# A nanobody against a helix and loop of a VOC domain protein

A leucine sits in a loop of the target, just after an arginine and two places before a proline, offering both a greasy side chain and a polar backbone. This loop and the neighbouring helix form the binding site on a VOC domain-containing protein from the Terrabacteria group. The sequence shown may be a single domain of that protein.

Target: MATARIGSITLDCDDPVALADFWSAMLDGVVTHTTERYACVRAGSLVLTALRVPDHRPPEWPGGAVPKQMHLDLVVADLDDGAAEAVRLGARLSPEQFAPELCRVLFDPAGHPFCVCLDREPF

Starting nanobody (VHH, 114 residues): QVQLQESGGGLVQAGGSLRLSCAASGSNFSNAQMGWYRQAPGKQREFVAISVGDLTLYAGSVKGRFTISRDNAKNTVYLQMNSLEPEDTAVYYCNVHTTRARYWGQGTQVTVSA

The two are predicted to dock like this:
Amino acid sequence: MATARIGSITLDCDDPVALADFWSAMLDGVVTHTTERYACVRAGSLVLTALRVPDHRPPEWPGGAVPKQMHLDLVVADLDDGAAEAVRLGARLSPEQFAPELCRVLFDPAGHPFCVCLDREPF
Amino acid sequence: QVQLQESGGGLVQAGGSLRLSCAASGSNFSNAQMGWYRQAPGKQREFVAISVGDLTLYAGSVKGRFTISRDNAKNTVYLQMNSLEPEDTAVYYCNVHTTRARYWGQGTQVTVSA
């Protein structure tokens, strides 16, 4: 038995509803809770919490004044299709890519970097 | 003050070609996502193509027929549309998406007749 289980991953933002709408569409999930301060998305066993924070400053990648600390890796069947769908839903594709044949780096509506990746170990 | 000005729309017969241009002003967009969306009457605006860095992405319905390109010195993005079909009829909108904002042009009408 593990001491704990993951309950939620929290993403800071200035607009919880907009961020939750993006992630629910992206992951085929459901917005389960909405308050003035946060919105939650459930997608299978994953819960994402979009949390309003004062003076949210979008992270940068690569590097910068507010660097990325954590990101999600999403498994997709096709990199171009996955990236195009994310862009359609409101993400922005990064002009810089480190391994574009395996992954694509994008930013969600709150500016958090994330990747869409082909299925491979350790996924 | 960011402004996007589309040009190059018009009427063309099926199988024909058009080239759209979108000149951006008010900022340098060489690192921004620049692209094209379209909206047919009674439908939602849909993604067509984007260019960012060395990457391009296309909607499946236009892949192989449309080509996006950009000239960073002119702050301009282009859409070369070949093998046009009546279902490509729509208002085409230029879009620029930066870390801070999304910007939209006024749109240019493309009409493809049978």

Every structure and binding outcome here is predicted; none is measured. Numbering runs sequentially along each chain rather than by an antibody scheme. Edits are always to the binder, and each variant is compared with the baseline, the best design so far.

At the start, binder Q33 in CDR1 lies against target R92 and hydrogen-bonds to the backbone of the loop leucine, L93. CDR2 residues I50, V52, L55 and L57 surround that leucine. Framework F47 covers the target helix at A84, V87 and R88, while CDR3 residues H97 and T99 meet R92.

## The rim at target P95

Variant G53→V is predicted to behave as a binder equivalent to the baseline. In CDR2, glycine only grazes target P95, whereas valine rests against the ring. The nonpolar pairing is reasonable, but it brings no clear gain here, and G53 stays.

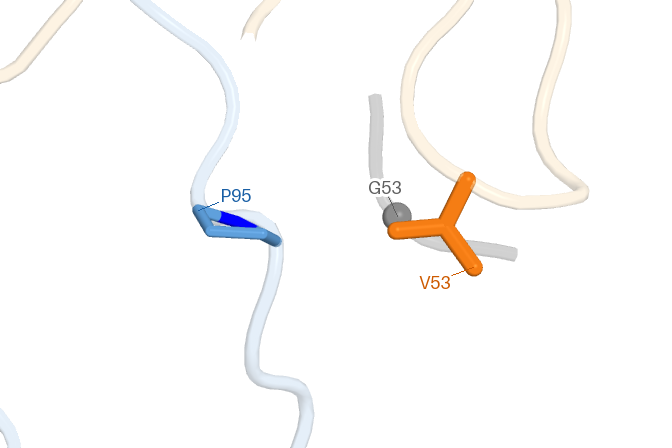
G53→V beside target P95, with the old side chain in gray, the new one in orange and target residues in blue. Only one of the repeated predictions is pictured each time, with dashes for its possible hydrogen bonds; some don't hold up in repeat predictions, and the text doesn't count them.

The N31→M edit seems to do little for predicted binding. From CDR1, the flexible methionine makes fuller contact with target P95 than asparagine does. Again, more contact with the proline is not enough, and the baseline is unchanged.

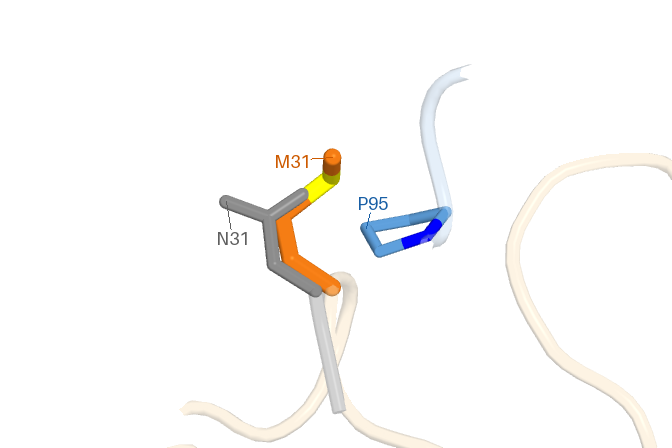
N31→M next to target P95.

## The helix face and the L93 backbone

With L57→V and T98→R, the binder likely ranks below the baseline in predicted binding. L57 in CDR2 bridges target D80, A83 and L93, while T98 in CDR3 just brushes R92. The variant has no reliable placement. Valine may be too short for the bridge, or the new arginine may repel target R92, but the pair cannot be separated. Both are dropped.

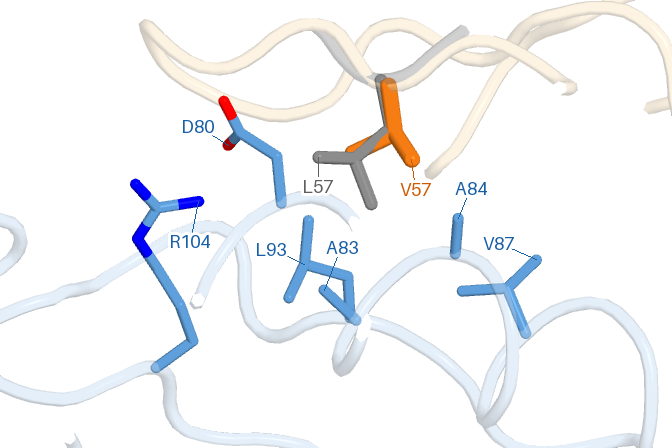
L57→V among target D80, A83, A84, V87 and L93.

Variant Q33→D is modelled as a severely compromised binder. Glutamine lies along target R92 and bonds to the L93 backbone; with aspartate, the complex cannot be placed with confidence. An acid near an arginine looks attractive, but stripping water from a charge beside the backbone may cost more than it returns. Q33 stays.

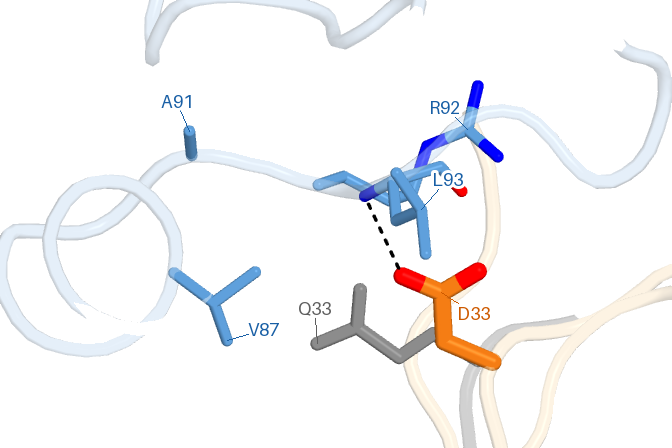
Q33→D near target V87, A91, R92 and L93.

The Q33→N edit seems to help predicted binding. Asparagine keeps the R92 contact and the backbone hydrogen bond, and also lies against target L93. Elsewhere, binder N31 settles onto P95, and H97 and R102 bond to the backbones of target A91 and V87, respectively. Binder F47 and I50 lose V87, and I50 also leaves L93. The shorter neutral amide plausibly seats the target loop more closely. N33 enters the baseline.

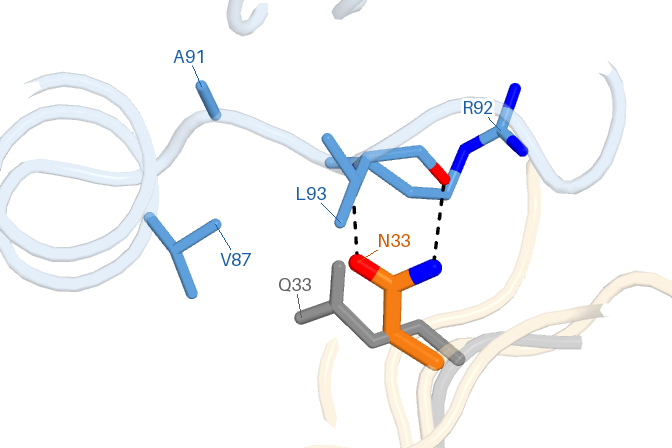
Q33→N near target V87, A91, R92 and L93.

## CDR2 and CDR3 along the target loop

With V52→T, the binder likely ranks alongside the baseline in the prediction. Threonine has valine's branched shape and touches the same target residues, L93 and P95. The backbone of binder N31 bonds to target R92, and F47 and I50 regain V87, while the backbone bonds made by H97 and R102 disappear. A hydroxyl appears tolerable at this size, but V52 is retained.

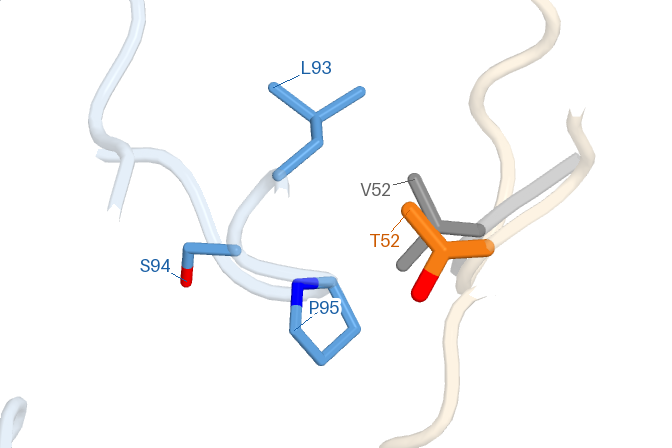
V52→T beside target L93, S94 and P95.

The variant combining V52→F and H97→W is predicted to be a poorer binder. The pose shifts. F52 keeps target L93 but exchanges P95 for Q97 and R104. W97 abandons histidine's contacts with target A91 and R92, instead bonding to the L93 backbone and touching P95. Binder N33 loses its side-chain packing with R92 and L93, and binder R102 comes close to the like-charged R92. The added bulk probably pushes the interface out of register, though neither ring can be blamed alone. Neither is kept.

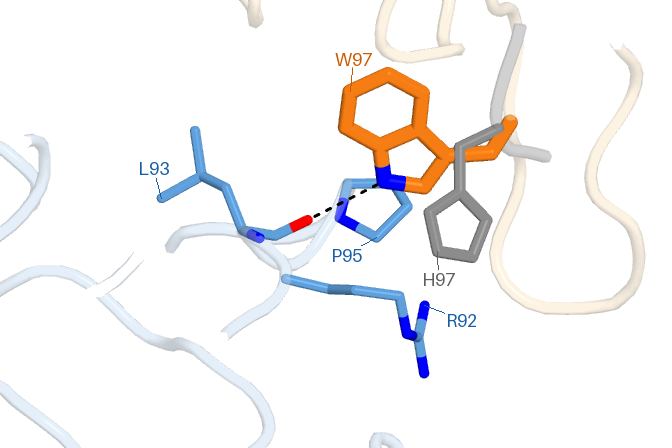
H97→W with target R92, L93 and P95, the old binder overlaid on the new pose.

The R102→K edit seems to leave predicted binding about where it is. In CDR3, arginine hydrogen-bonds to the backbone of target V87, whereas lysine only skims G90. The charge is preserved, and the lost bond appears dispensable. R102 stays.

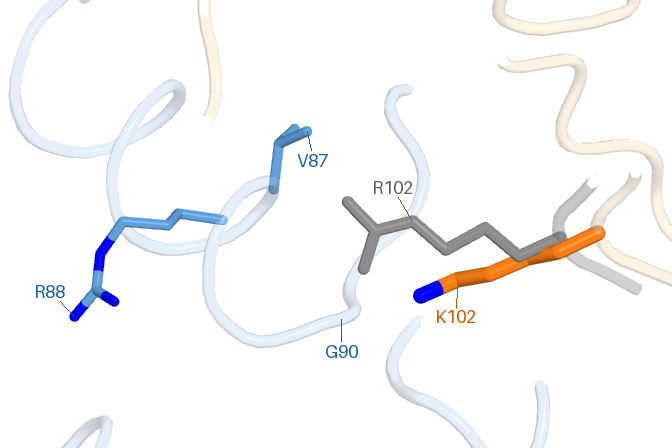
R102→K near target V87, R88 and G90.

## Around target L93 and P95

With L57→Q, the binder likely falls far below the baseline in predicted binding. Leucine's contacts with target D80, A83 and L93 give way to an uncertain placement. Glutamine has enough reach, but its polar tip is probably a poor match for the alanine and leucine surfaces. L57 is retained.

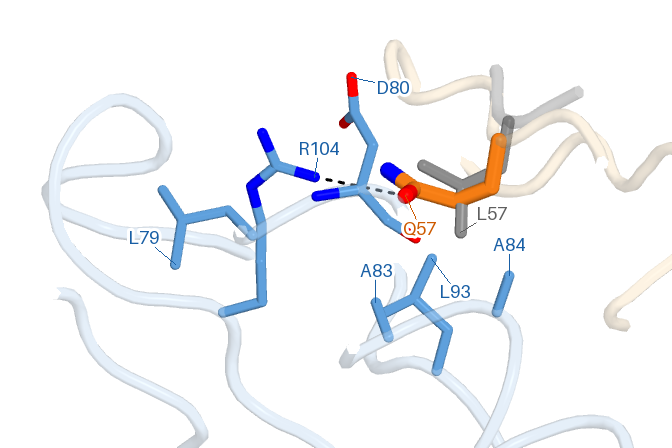
L57→Q among target D80, A83, A84 and L93.

The variant carrying N31→M and L55→I is computed to be an improved binder. M31 touches target P95 as asparagine does, and I55 in CDR2 takes over leucine's contact with L93. Binder F47 and I50 regain V87, while F47 loses A84 and the backbone bonds from H97 and R102 lapse. Better nonpolar fit may outweigh those bonds. N31→M alone is neutral on the starting design, but that baseline differs, so the credit belongs to the pair. Both are carried forward.

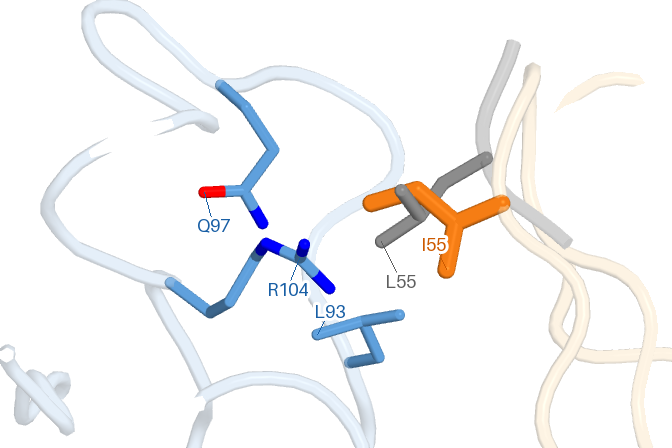
L55→I near target L93, Q97 and R104.

The V52→Y edit seems to hurt predicted binding badly. Valine fits against target L93 and P95, but tyrosine yields no dependable model of the complex. Given that threonine is tolerated and the phenylalanine-containing variant is poorer, limited room is the likeliest reason. V52 stays.

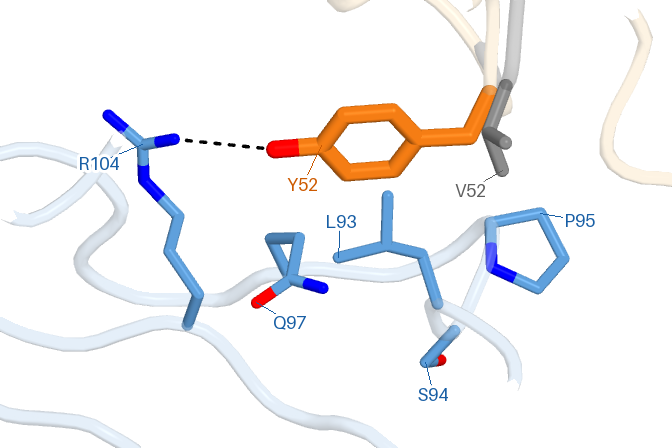
V52→Y near target L93, P95, Q97 and R104.

## Facing target R92

With N33→D, the binder likely ranks far below the baseline in the prediction. Aspartate still touches target R92 and bonds to the L93 backbone, losing only the packing against L93, while binder F47 regains A84. Such small contact changes do not explain so large a drop. Aspartate has asparagine's size and also does poorly in place of Q33, which points to the charge or the missing amide NH2. N33 stays.

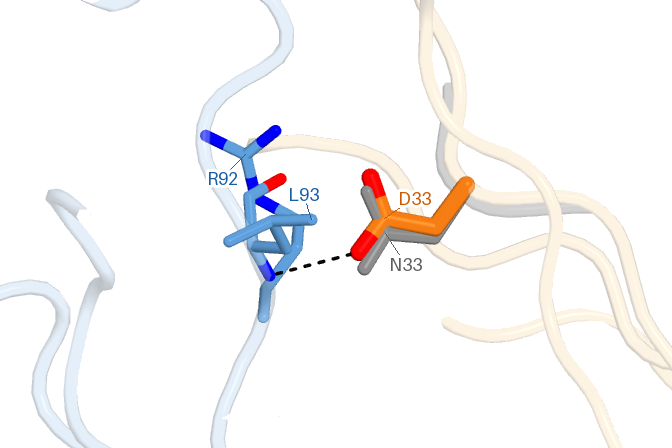
N33→D beside target R92 and L93.

Variant T99→P is predicted to behave as an improved binder. Threonine and proline both lie against target R92, so the contacts offer no explanation. Proline restricts the backbone and may hold CDR3 in a shape suited to the arginine. P99 joins the baseline.

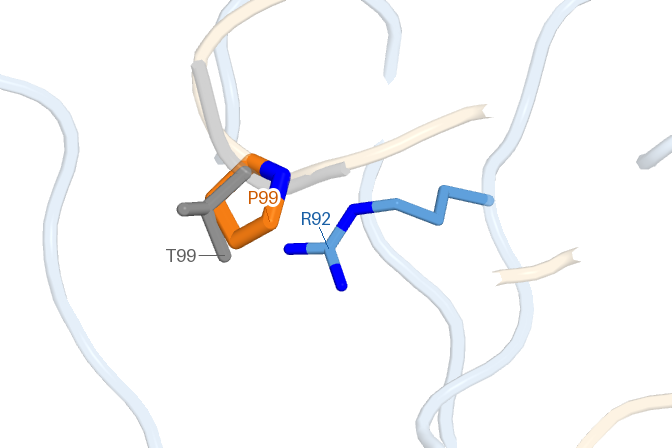
T99→P against target R92.

## CDR2 from the helix to the loop

The L57→F edit seems to damage predicted binding severely. In this baseline, leucine sits on the target helix at D80, A83 and A84. With phenylalanine, no convincing binding arrangement emerges. Being hydrophobic is apparently not sufficient, and a broad, rigid ring may not fit against the helix. L57 stays.

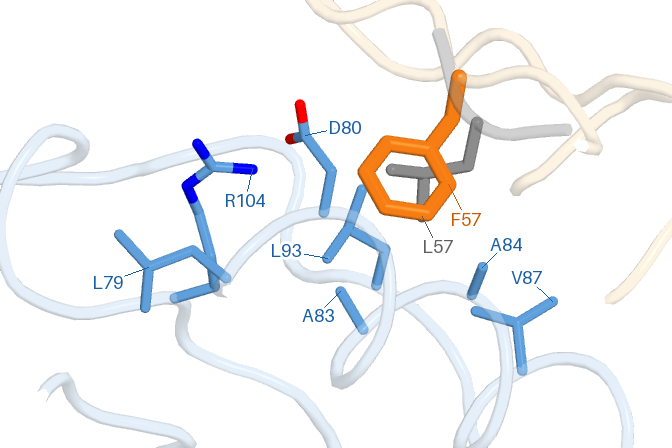
L57→F among target D80, A83, A84, V87 and L93.

With I50→L, the binder likely ranks level with the baseline in predicted binding. Isoleucine touches target V87, and leucine reaches both V87 and L93. Either isomer seems to suit this nonpolar patch, and the added contact brings no clear benefit. I50 is retained.

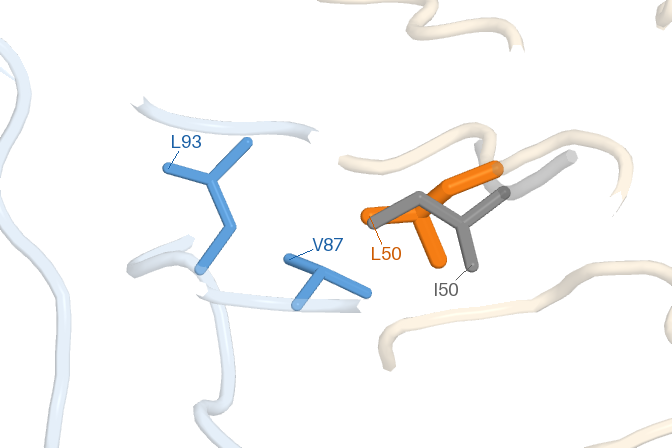
I50→L beside target V87 and L93.

Variant G53→V, made on the present baseline, is modelled as an improved binder. Glycine now has no consistent contact with the target, and valine adds a nonpolar one with P95. The same edit is neutral on the starting design, so its value depends on context. The intervening edits may position CDR2 to make better use of it, though the contacts do not show how. V53 is carried forward.

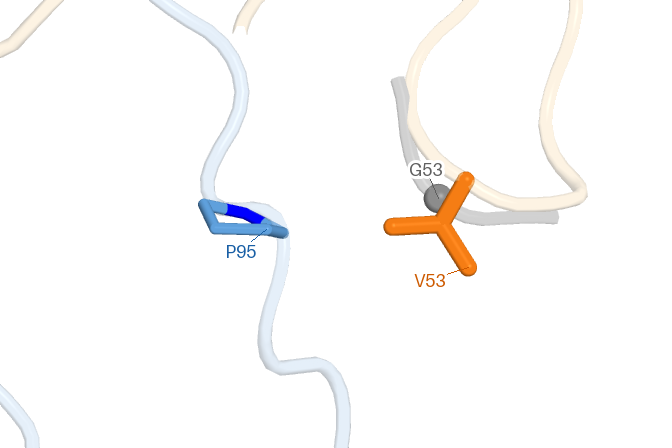
G53→V against target P95.

## The R92 flank and the CDR2 contacts

The P99→L edit seems to hurt predicted binding. Leucine keeps the contact with target R92, and the backbone of binder T98 even gains a hydrogen bond to that arginine. Proline nonetheless outranks both leucine and threonine, which suggests that backbone shape matters more here than added contact. P99 stays.

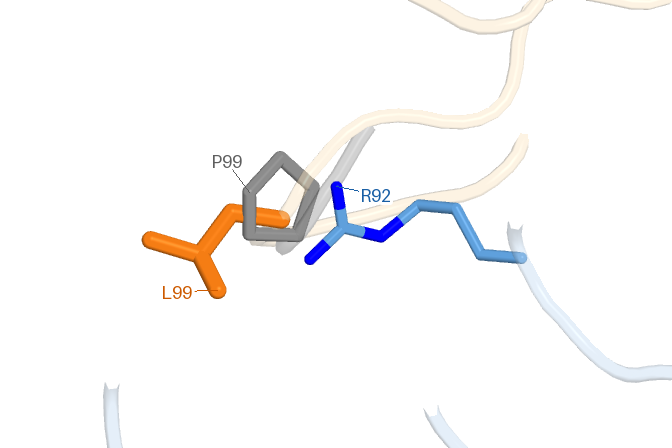
P99→L against target R92.

With I55→Y and T98→L, the binder likely ranks far below the baseline in the prediction. I55 rests on target L93 and T98 only grazes R92; once both are replaced, the binder's position becomes uncertain. Tyrosine may crowd the target loop, or leucine may disturb CDR3, but neither edit is tested alone. Both are discarded.

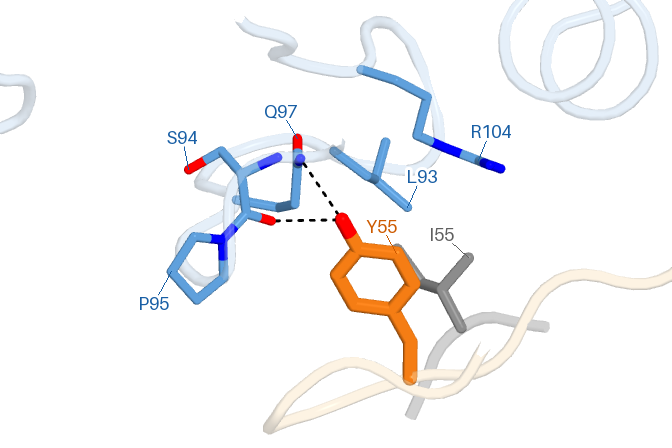
I55→Y near target L93, P95, Q97 and R104.

Variant L57→I is predicted to be a severely compromised binder. Isoleucine keeps target A83 and A84 but loses leucine's contact with D80. That modest change hardly accounts for the size of the drop, although branching closer to the backbone may spoil the fit to the helix. L57 stays.

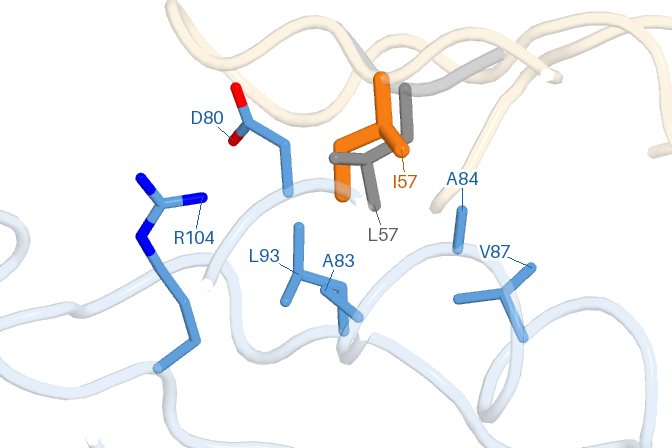
L57→I among target D80, A83, A84, V87 and L93.

## The assembled interface

The best design overall carries N31→M, Q33→N, G53→V, L55→I and T99→P. It is predicted to bind far better than the starting nanobody, and its interface is modelled with confidence.

Final nanobody: QVQLQESGGGLVQAGGSLRLSCAASGSNFSMANMGWYRQAPGKQREFVAISVVDITLYAGSVKGRFTISRDNAKNTVYLQMNSLEPEDTAVYYCNVHTPRARYWGQGTQVTVSA

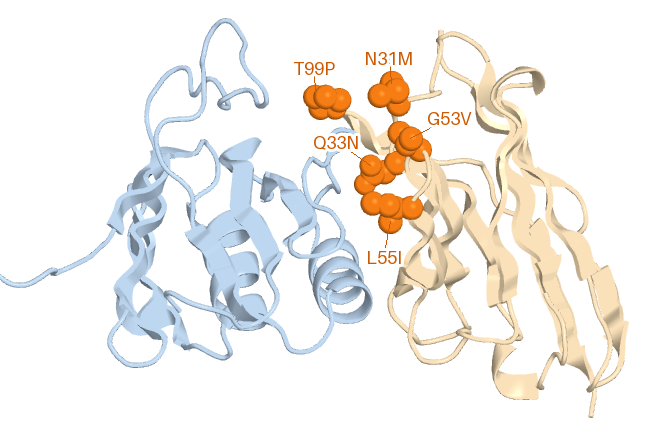
The final complex, with the target in pale blue, the binder in pale orange and side chains that differ from the start as orange spheres.

At the centre of the site, the predictions favor a short neutral amide at binder position 33, touching target R92 and L93 and hydrogen-bonding to the L93 backbone. Around it they favor compact, mostly nonpolar side chains: V52 and I55 on target L93, with M31, V52 and V53 on P95. Threonine serves about as well at 52. Target R92 is met by binder H97 and P99, and proline is the best residue tried at 99.

On the target helix, the predictions favor leucine specifically at binder position 57, against D80, A83 and A84. Isoleucine and leucine both suit position 50, over target V87. Binder F47 covers target V87 and R88, and binder K63 forms a salt bridge with target D81, though neither framework residue is tested by an edit.

The predictions argue against aspartate at binder position 33 despite the nearby arginine, against tyrosine at 52, and against glutamine, phenylalanine or isoleucine at 57. Aromatics at 52, 55 and 97, valine at 57 and larger residues at 98 also appear in poorer paired variants, where the blame cannot be assigned. Overall, the models of this target favor closely fitting side chains over added bulk or extra contacts.